# Side-chain replacements in a nanobody against a sigma-70 region 4 protein

An aspartate on a helical face of the target distinguished this site, hydrogen-bonding directly to the backbone of the nanobody's CDR2 loop. The target was an RNA polymerase sigma-70 region 4 domain-containing protein from Lachnospiraceae. All structures and changes in binding were computed, and none was checked by experiment.

Target sequence: MGEQSFDVTKSLSAKQYLEQLEIIDVKIRQMEEELESLRSNVCSVGSVEYGREKVQTSRSNDPLGHAVTKYVALHDEIREGMNRFADIKHQVVKEIQSLNNVNHIQVLFKVYVQYKSLKAASNEMGMSYQYVRKIHQSALDAFKSMHPDMRYLT

Starting nanobody: EVQLVESGGGLVQAGGSLRLSCAASGFTFSKYASYWYRQAPGKEREWVAAISIIGITFYADSVKGRFTISRDNSKNTVYLQMNSLKPEDTAVYYCNVFRRGVFSPPESYWGQGTQVTVSS

The two are predicted to dock like this:
């Protein structure tokens, strides 16, 4: 008897697929915060105040070189990640806009592209929360029907 | 197979010049930042210069104004032009490429090094 068989044909739900945009965006924003921290570290390591006692680092590594290496690599990766995210976002927006129902397009864009709650989306659409919940579910169903081959964006 | 091969090292008189090359193969060179490090006998490896994927350069204070890092993506090669060499520049010089992935694991590759000896 072999190992447990896994179904390699599993696909993402429409909700899981659309939620990827915010996850990628959050990761890029966290990288930007890390970059600022690394920039401060590069400036700090390269600073030597005249007349102060030299504080020997406990590591015999090259701390300036290590800091510069990390900074340059992260800067390059953020740039590449931002460009790729722009392309991914453009593709997902086009997929949403391909739907045939204006209310479906609006709710998916507000929730998954603009990161709004269903309550906020309902207020902006001028509709009750309960009605927008129904629209949201039917929008996900329509999205799955229109785009059945949903995969991880990264 | 990933390879980084340094060349251009040798013996040179103080005040002279050398140009190091690091030829890359087996990966998409243009996606990696490139670095030069050096290690003198009995000393720790130290960073010398860096060049980003878009050509922004950085230098250690000890080599600013004397060394120039450059890259040629069409030849998959990073260079270090070393001018006004001093005996203190004597070391094994290592090429390194590094890429930190948001969407993939970080990758780092090192060359085997090339000896630079500067005589007084």
């Amino acid at each position: 008897m072999g190992e447990q068989s896994f179904d390699v044909t599993k696909s993402l739900s429409a909700k899981q697929y659309l939620e990827q945009l915010e996850i990628i965006d959050v990761k890029i924003r966290q990288m930007e915060e890390e970059l600022e921290s690394l920039r401060s570290n590069v400036c700090s390591v390269g600073s030597v105040e005249y007349g102060r006692e030299k504080v020997q680092t406990s590591r015999s590594n090259d701390p300036l070189g290590h800091a510069v290496t990390k900074y340059v690599a992260l800067h390059d990766e953020i740039r590449e990640g931002m460009n790729r995210f722009a392309d991914i976002k453009h593709q997902v927006v086009k997929e949403i806009q391909s739907l045939n129902n204006v209310n479906h397009i609006q709710v998916l864009f507000k929730v998954y592209v603009q990161y709004k709650s269903l309550k906020a989306a309902s207020n902006e659409m001028g509709m009750s929360y309960q009605y927008v919940r129904k629209i949201h579910q039917s929008a996900l169903d329509a999205f799955k029907s229109m785009h059945p081959d949903m995969r991880y964006l990264t | 197979e990933v390879q980084l091969v340094e060349s251009g090292g040798g013996l040179v008189q103080a005040g002279g010049s050398l140009r190091l090359s690091c030829a890359a193969s087996g990966f998409t060179f243009s996606k990696y930042a490139s670095y030069w490090y050096r290690q003198a006998p009995g000393k720790e490896r130290e960073w010398v210069a860096a060049i980003s994927i878009i050509g922004i350069t950085f230098y250690a204070d000890s080599v600013k104004g004397r060394f120039t890092i450059s890259r040629d993506n069409s030849k998959n090669t990073v260079y270090l032009q070393m001018n006004s060499l001093k005996p203190e520049d004597t070391a094994v010089y290592y090429c390194n490429v590094f890429r930190r992935g948001v969407f993939s694991p970080p990758e780092s590759y090192w060359g085997q090094g090339t000896q630079v000896t500067v005589s007084s």

Numbering ran sequentially along each chain and followed no antibody scheme. The binder's CDR1, CDR2 and nearby framework lay along the target from Asp62 to Glu80, a stretch that included the aspartate, Asp76, while CDR3 reached toward target Ile24, Met31 and Arg84. Each variant was made by replacing binder residues in the running best, initially the starting nanobody.

## 1. Tyr35 to Met, Arg100 to Tyr, Gly101 to Glu

Binder Tyr35 had hydrogen-bonded to the backbone of target Thr69, Arg100 had paired with target Glu34 and touched Leu74, and Gly101 had grazed target Glu77. Against the running best, the variant lost on predicted affinity. It could not be placed reliably. Methionine lacks the tyrosine hydroxyl, and the new glutamate may have been repelled by Glu77.

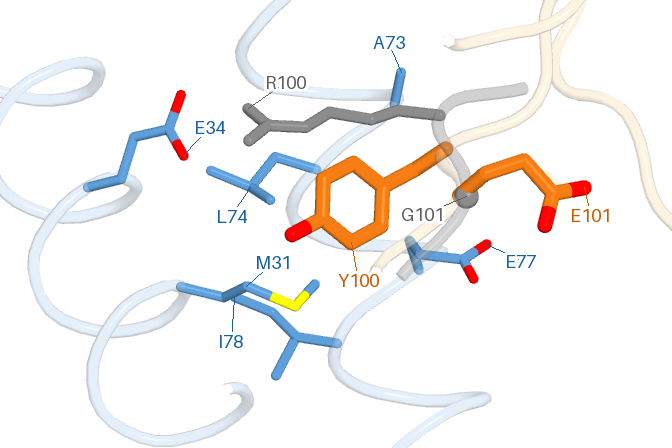
Arg100 to Tyr and Gly101 to Glu overlaid on the earlier pose, with old side chains gray, new ones orange and target residues, including Glu34, Leu74 and Glu77, blue. Here and below, any dashes link polar atoms that lie close in one sampled model; the discussion ignores those that don't recur across predictions.

## 2. Ser52 to Lys, Phe103 to Lys

Binder Ser52 had brushed target Val72 and Asp76, while Phe103 had rested among target Ile24, Gly81, Arg84 and Thr154. Computed affinity was lower than for the running best. No dependable complex emerged, but a lysine at 103 plausibly brought positive charge near Arg84 while removing a broad nonpolar surface.

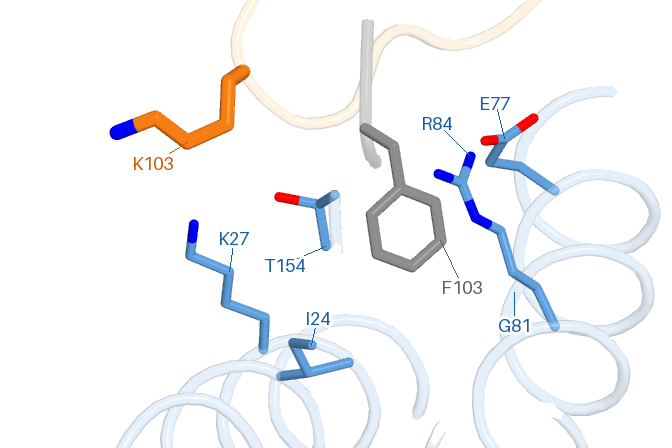
Phe103 to Lys overlaid on the earlier pose, near target Ile24, Gly81 and Arg84.

## 3. Ser52 to Ala, Phe58 to Asn

Binder Phe58 had covered target Val68 and Val72, beside the light contact of Ser52 with target Val72 and Asp76. Predicted binding worsened. The geometry was uncertain, although a small polar amide was probably a poor substitute for a ring against these valines.

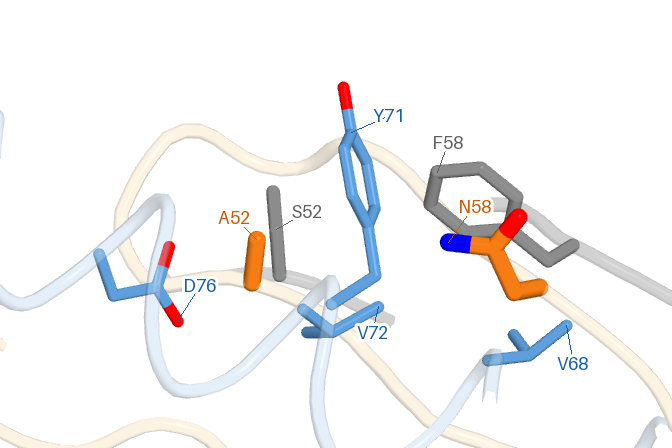
Phe58 to Asn and Ser52 to Ala, with target Val68, Val72 and Asp76.

## 4. Ile56 to Leu, Val102 to Leu

Binder Ile56 had made no lasting contact, and Val102 had lain against target Met31 and Glu77. The variant won on predicted affinity and became the running best.

Leu102 now met target Lys27, Leu56 grazed target His75, and binder Ile54 also settled against that histidine. The longer reach of leucine at 102 may have helped, but neither replacement was tested alone. The gain came despite the loss of the binder's Tyr35 hydrogen bond and of salt bridges from Arg99 to target Glu77 and Arg100 to target Glu34, suggesting that these links were dispensable.

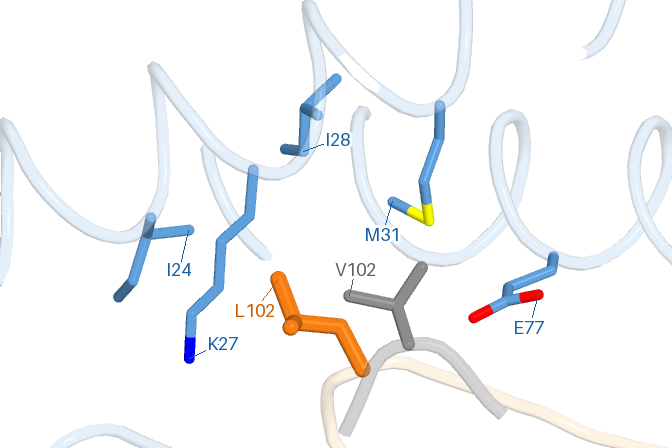
Val102 to Leu, with target Lys27, Met31 and Glu77.

## 5. Ile54 to Lys, Arg99 to Leu, Gly101 to Arg

Binder Ile54 had leaned on target His75 and Arg79, Arg99 had formed a salt bridge with target Glu80, and Gly101 had skimmed target Glu77. Modelled affinity was far lower, and no credible arrangement was found. Leucine could not preserve the bridge, and a lysine near Arg79 may have added repulsion.

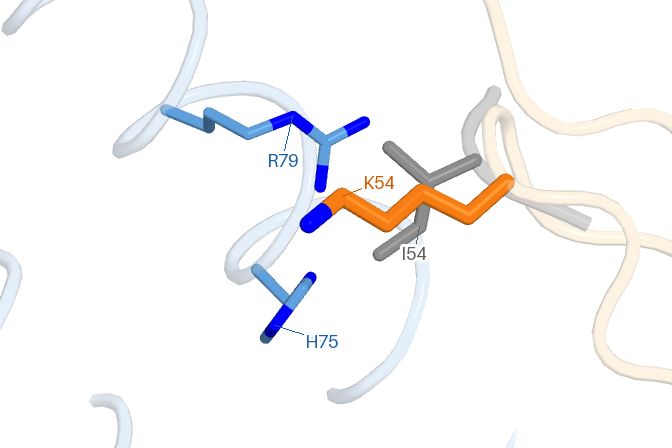
Ile54 to Lys, with target His75 and Arg79.

## 6. Ser52 to Tyr, Gly101 to Glu

Both binder residues had made only glancing contacts, Ser52 with target Val72 and Asp76, and Gly101 with target Glu77. Predicted binding worsened greatly. The complex was poorly defined. Light contact need not mean spare room, so tyrosine may have crowded the helix, while glutamate again faced an acidic patch.

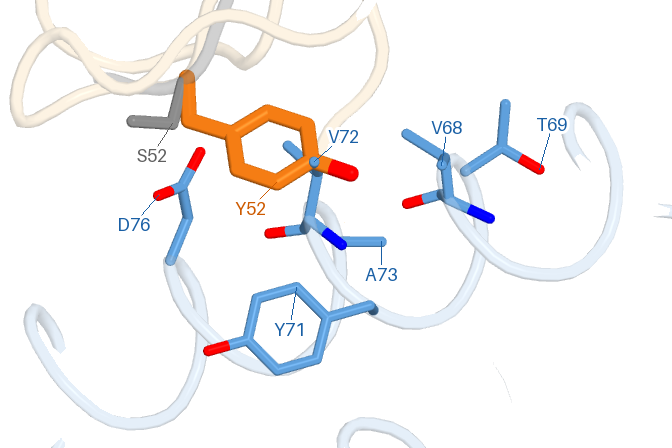
Ser52 to Tyr overlaid on the earlier pose, near target Val72 and Asp76.

## 7. Lys31 to Arg, Ala50 to Ile, Leu102 to Ile

Binder Lys31 and Ala50 had just reached target Glu80 and Val68, respectively, and Leu102 had pressed against target Lys27. The variant lost heavily on predicted affinity. Its placement was unreliable, leaving the cause open. Charge was conserved, so added bulk at 50 or altered branching at 102 was a possible explanation.

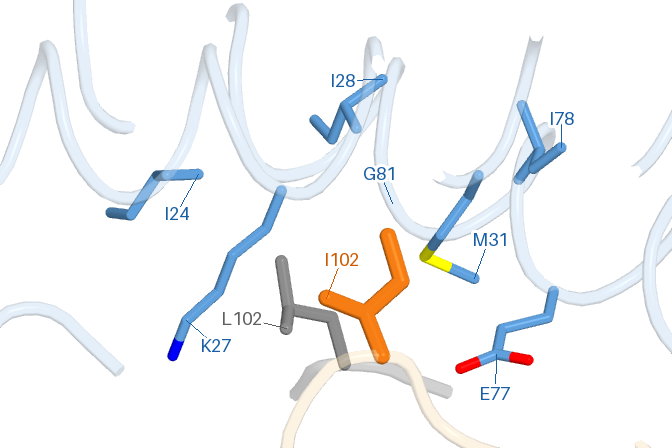
Leu102 to Ile, with target Lys27, Ile28 and Met31.

## 8. Arg99 to Tyr, Gly101 to Ile

Binder Arg99 had paired with target Glu80, and Gly101 had sat at the edge of target Glu77. Computed affinity was much lower, with no trustworthy contacts to inspect. Giving up a positive charge and adding hydrophobic bulk probably suited these carboxylates poorly.

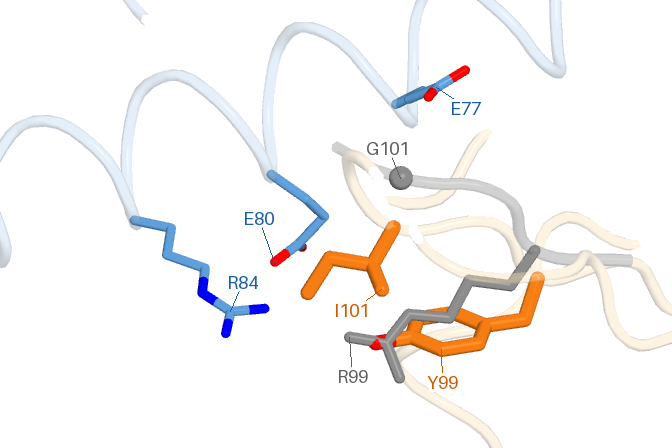
Arg99 to Tyr and Gly101 to Ile, with target Glu77, Glu80 and Arg84.

## 9. Tyr35 to Ile, Phe103 to Leu

Binder Tyr35 had rested on target Thr69, and Phe103 on target Ile24, Gly81, Arg84, Ile88 and Thr154. Predicted binding worsened sharply, and the nanobody found no clear orientation. Both new residues were hydrophobic, which suggested that ring size or shape mattered at one or both positions.

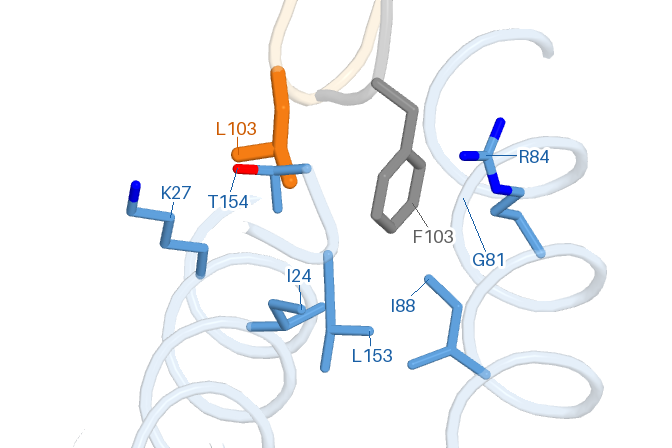
Phe103 to Leu overlaid on the earlier pose, near target Ile24, Arg84 and Ile88.

## 10. Ala33 to Ser, Gly101 to Ser

Binder Ala33 had lightly touched target Val72 and Asp76, as Gly101 had target Glu77. The variant beat the running best on predicted affinity, and both replacements were carried forward.

Ser33 kept the same faint contacts, whereas Ser101 gained a hydrogen bond to target Glu80. A small neutral hydroxyl can engage a carboxylate without demanding much space, so this bond was a plausible source of the gain, although a contribution from Ser33 could not be excluded.

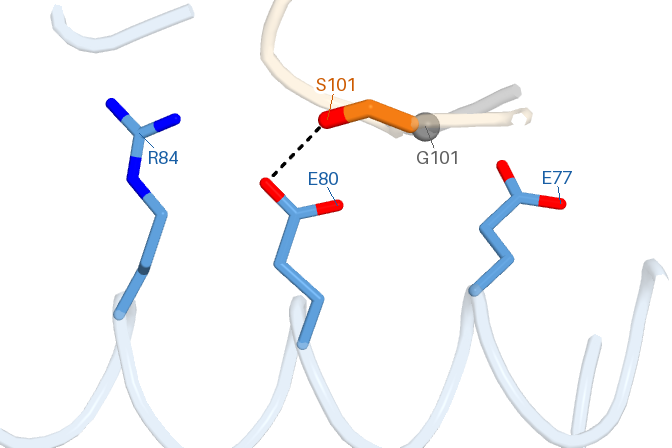
Gly101 to Ser, with target Glu77, Glu80 and Arg84.

## 11. Tyr35 to Arg, Ala50 to Leu, Ser52 to Lys

Binder Tyr35 had covered target Thr69, Ala50 had grazed target Val68 and Val72, and Ser52 had brushed target Val72 and Asp76. Modelled affinity fell far below that of the running best. No reliable structure resulted. Long side chains, two of them charged, may have fitted badly against this largely nonpolar stretch.

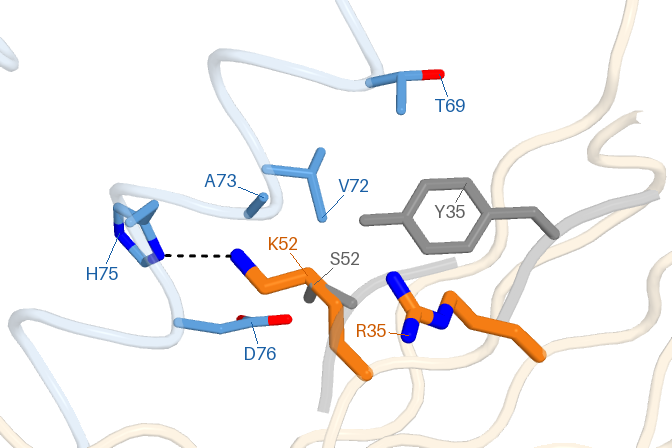
Ser52 to Lys and Tyr35 to Arg, with target Thr69, Val72 and Asp76.

## 12. Ser33 to Pro, Arg100 to Pro, Phe103 to Tyr

Binder Ser33 had skimmed target Val72 and Asp76, Arg100 had by now paired with target Glu77, and Phe103 had occupied the patch around target Ile24 and Ile88. Predicted binding worsened markedly, and the new contacts could not be established. The prolines may have distorted their loops, or the added hydroxyl may have been hard to accommodate.

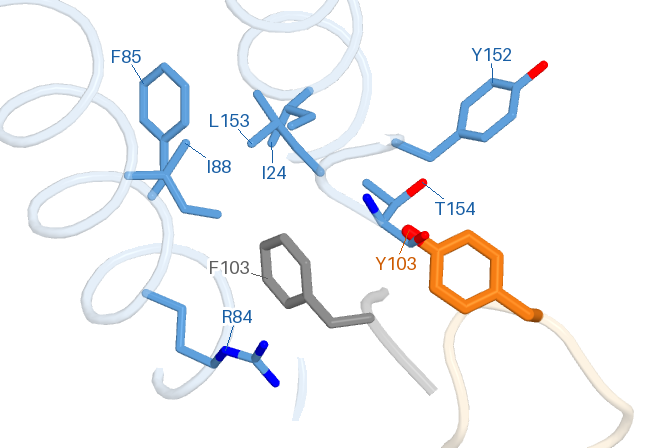
Phe103 to Tyr overlaid on the earlier pose, near target Ile24, Ile88 and Leu153.

## 13. Ser33 to Asn, Phe58 to Ser

Binder Phe58 had spanned target Val68, Tyr71 and Val72, with Ser33 just reaching target Val72 and Asp76. The variant lost by a wide margin on computed affinity. Its binding mode was unclear, but as in variant 3, a small polar residue at 58 probably left a hydrophobic surface uncovered.

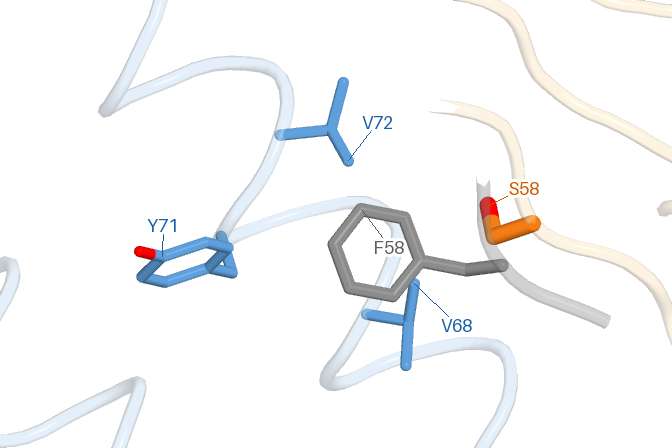
Phe58 to Ser, with target Val68, Tyr71 and Val72.

## 14. Ser52 to Tyr, Ile53 to Val, Phe103 to Gly

Binder Ser52 had grazed target Val72 and Asp76, while Ile53 had touched target Arg79 and bonded through its backbone to Asp76. Phe103 had filled the patch around target Ile24 and Ile88. Predicted affinity was far lower, without a convincing complex. Valine could in principle keep the backbone bond, making the missing ring or bulk at 52 likelier causes.

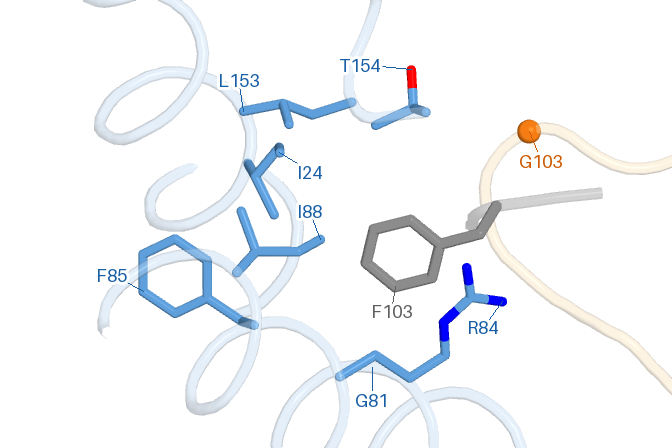
Phe103 to Gly overlaid on the earlier pose, near target Ile24, Arg84 and Ile88.

## 15. Ser101 to Glu, Phe103 to Asn

Binder Ser101 had hydrogen-bonded to target Glu80, and Phe103 had lain among target Ile24, Arg84, Ile88 and their neighbours. Modelled binding worsened severely.

Neither new residue held a steady contact, and the nanobody shifted. Its Ile53 left target Arg79 for Glu80 and its Phe98 reached target Thr69, while Phe58 lost target Val68 and Arg99 lost its bridge to Glu80. This suggested that the replaced part of CDR3 helped to position the whole interface.

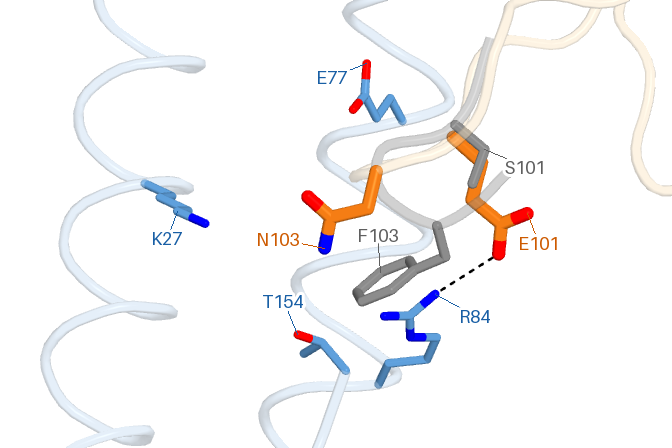
Phe103 to Asn and Ser101 to Glu, with the old binder overlaid on the new pose, near target Glu77, Arg84 and Thr154.

## 16. Ser33 to Thr, Ile54 to Val, Arg100 to Lys

Binder Ser33 had only brushed target Val72 and Asp76, Ile54 had touched target His75 and Arg79, and Arg100 had formed a salt bridge with target Glu77. The variant won on predicted affinity and became the running best.

Thr33 sat against Val72 and hydrogen-bonded to Asp76, and binder Tyr35 regained its bond to the target Thr69 backbone. Val54 kept only Arg79, and Lys100 touched Glu77 without a salt bridge. Binder Ser101 lost its bond to target Glu80, and Phe103 its contact with target Gly81. Threonine, offering a methyl to the valine and a hydroxyl to the aspartate, may have outweighed these losses, although its effect was not isolated.

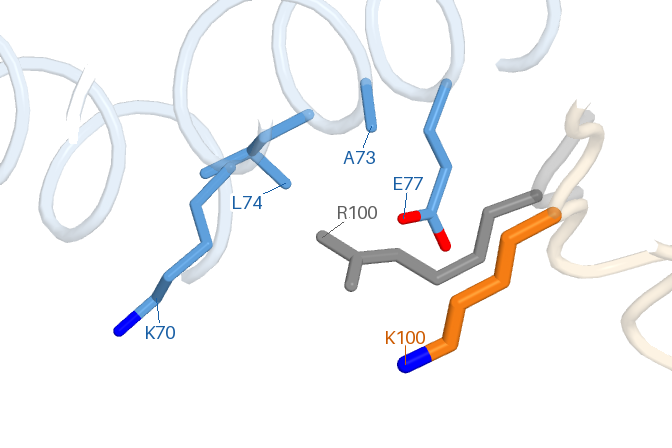
Arg100 to Lys, with target Ala73, Leu74 and Glu77.

## 17. Ser52 to Arg, Leu102 to Phe

Binder Ser52 had skimmed target Val72, His75 and Asp76, and Leu102 had nestled among target Lys27, Ile28 and Met31. Computed affinity was much lower than for the running best. The variant could not be positioned with confidence, but either larger side chain may have exceeded the available space.

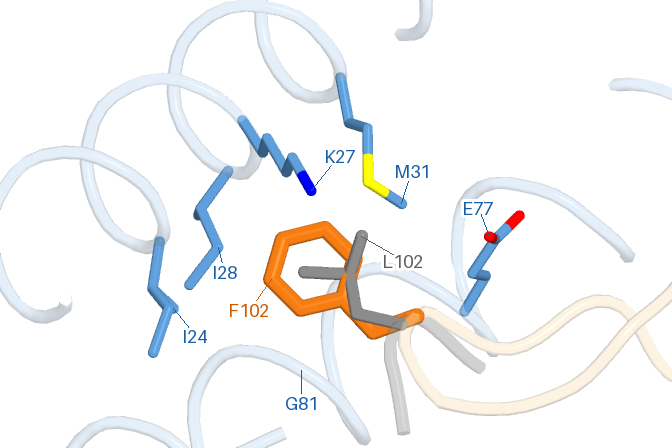
Leu102 to Phe, with target Lys27, Ile28 and Met31.

## 18. Tyr35 to Gly, Lys100 to Ile, Phe103 to Tyr

Binder Tyr35 had bonded to target Thr69, Lys100 had rested on target Glu77, and Phe103 had contacted target Ile24, Arg84, Ile88, Leu153 and Thr154. Predicted binding worsened greatly.

Gly35 scarcely reached Thr69, Ile100 met target Leu74 and Glu77, and Tyr103 kept only Thr154. The nanobody moved, so that its Trp47 lost a backbone bond to target Asp62 and its Tyr37 bonded to the target His66 backbone. Weakening two separate anchors probably allowed the slip.

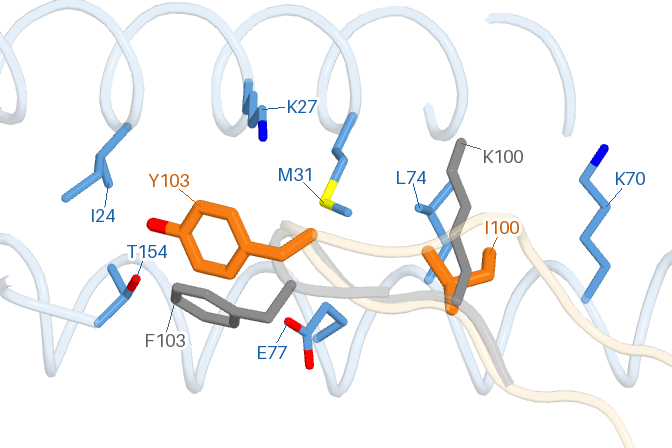
Phe103 to Tyr and Lys100 to Ile, with the old binder overlaid on the new pose, near target Leu74, Glu77 and Thr154.

## The resulting design and the target's preferences

Variant 16 was the best overall and was predicted to bind far better than the start, with moderate confidence in its modelled interface. It carried Ala33 to Thr, Ile54 to Val, Ile56 to Leu, Arg100 to Lys, Gly101 to Ser and Val102 to Leu.

Final nanobody: EVQLVESGGGLVQAGGSLRLSCAASGFTFSKYTSYWYRQAPGKEREWVAAISIVGLTFYADSVKGRFTISRDNSKNTVYLQMNSLKPEDTAVYYCNVFRKSLFSPPESYWGQGTQVTVSS

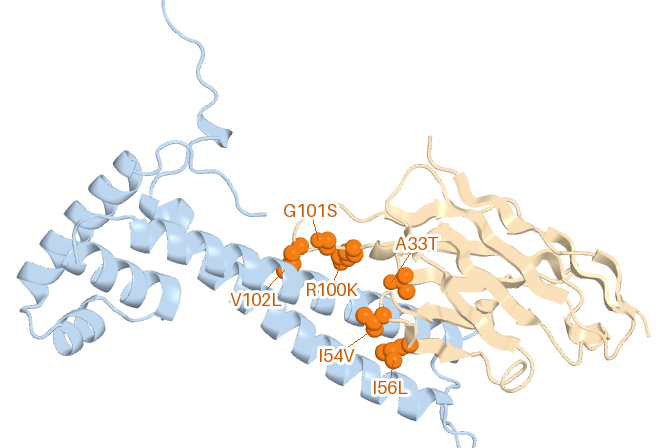
The final complex, with the target pale blue, the binder pale orange and side chains that differ from the start as orange spheres.

The predictions favored closely fitted hydrophobic anchors on the binder: phenylalanine at 103 against target Ile24, Arg84 and Ile88, leucine at 102 against target Lys27, Ile28 and Met31, and phenylalanine at 58 over target Val68, Tyr71 and Val72. Polar support came from Thr33 and the Ile53 backbone at target Asp76, Tyr35 at target Thr69, the Trp47 backbone at target Asp62, and Arg99 at target Glu80. Near target Glu77, the preferred designs had a basic residue at 100 and a small neutral one at 101.

The predictions disfavored replacing the binder's rings at 35, 58 or 103, enlarging positions 50 or 52, and placing charge or bulk at 101. Because replacements always came in groups, these preferences were inferences from combinations. Every predicted gain came from modest changes in side-chain shape or polarity that left the aromatic anchors in place.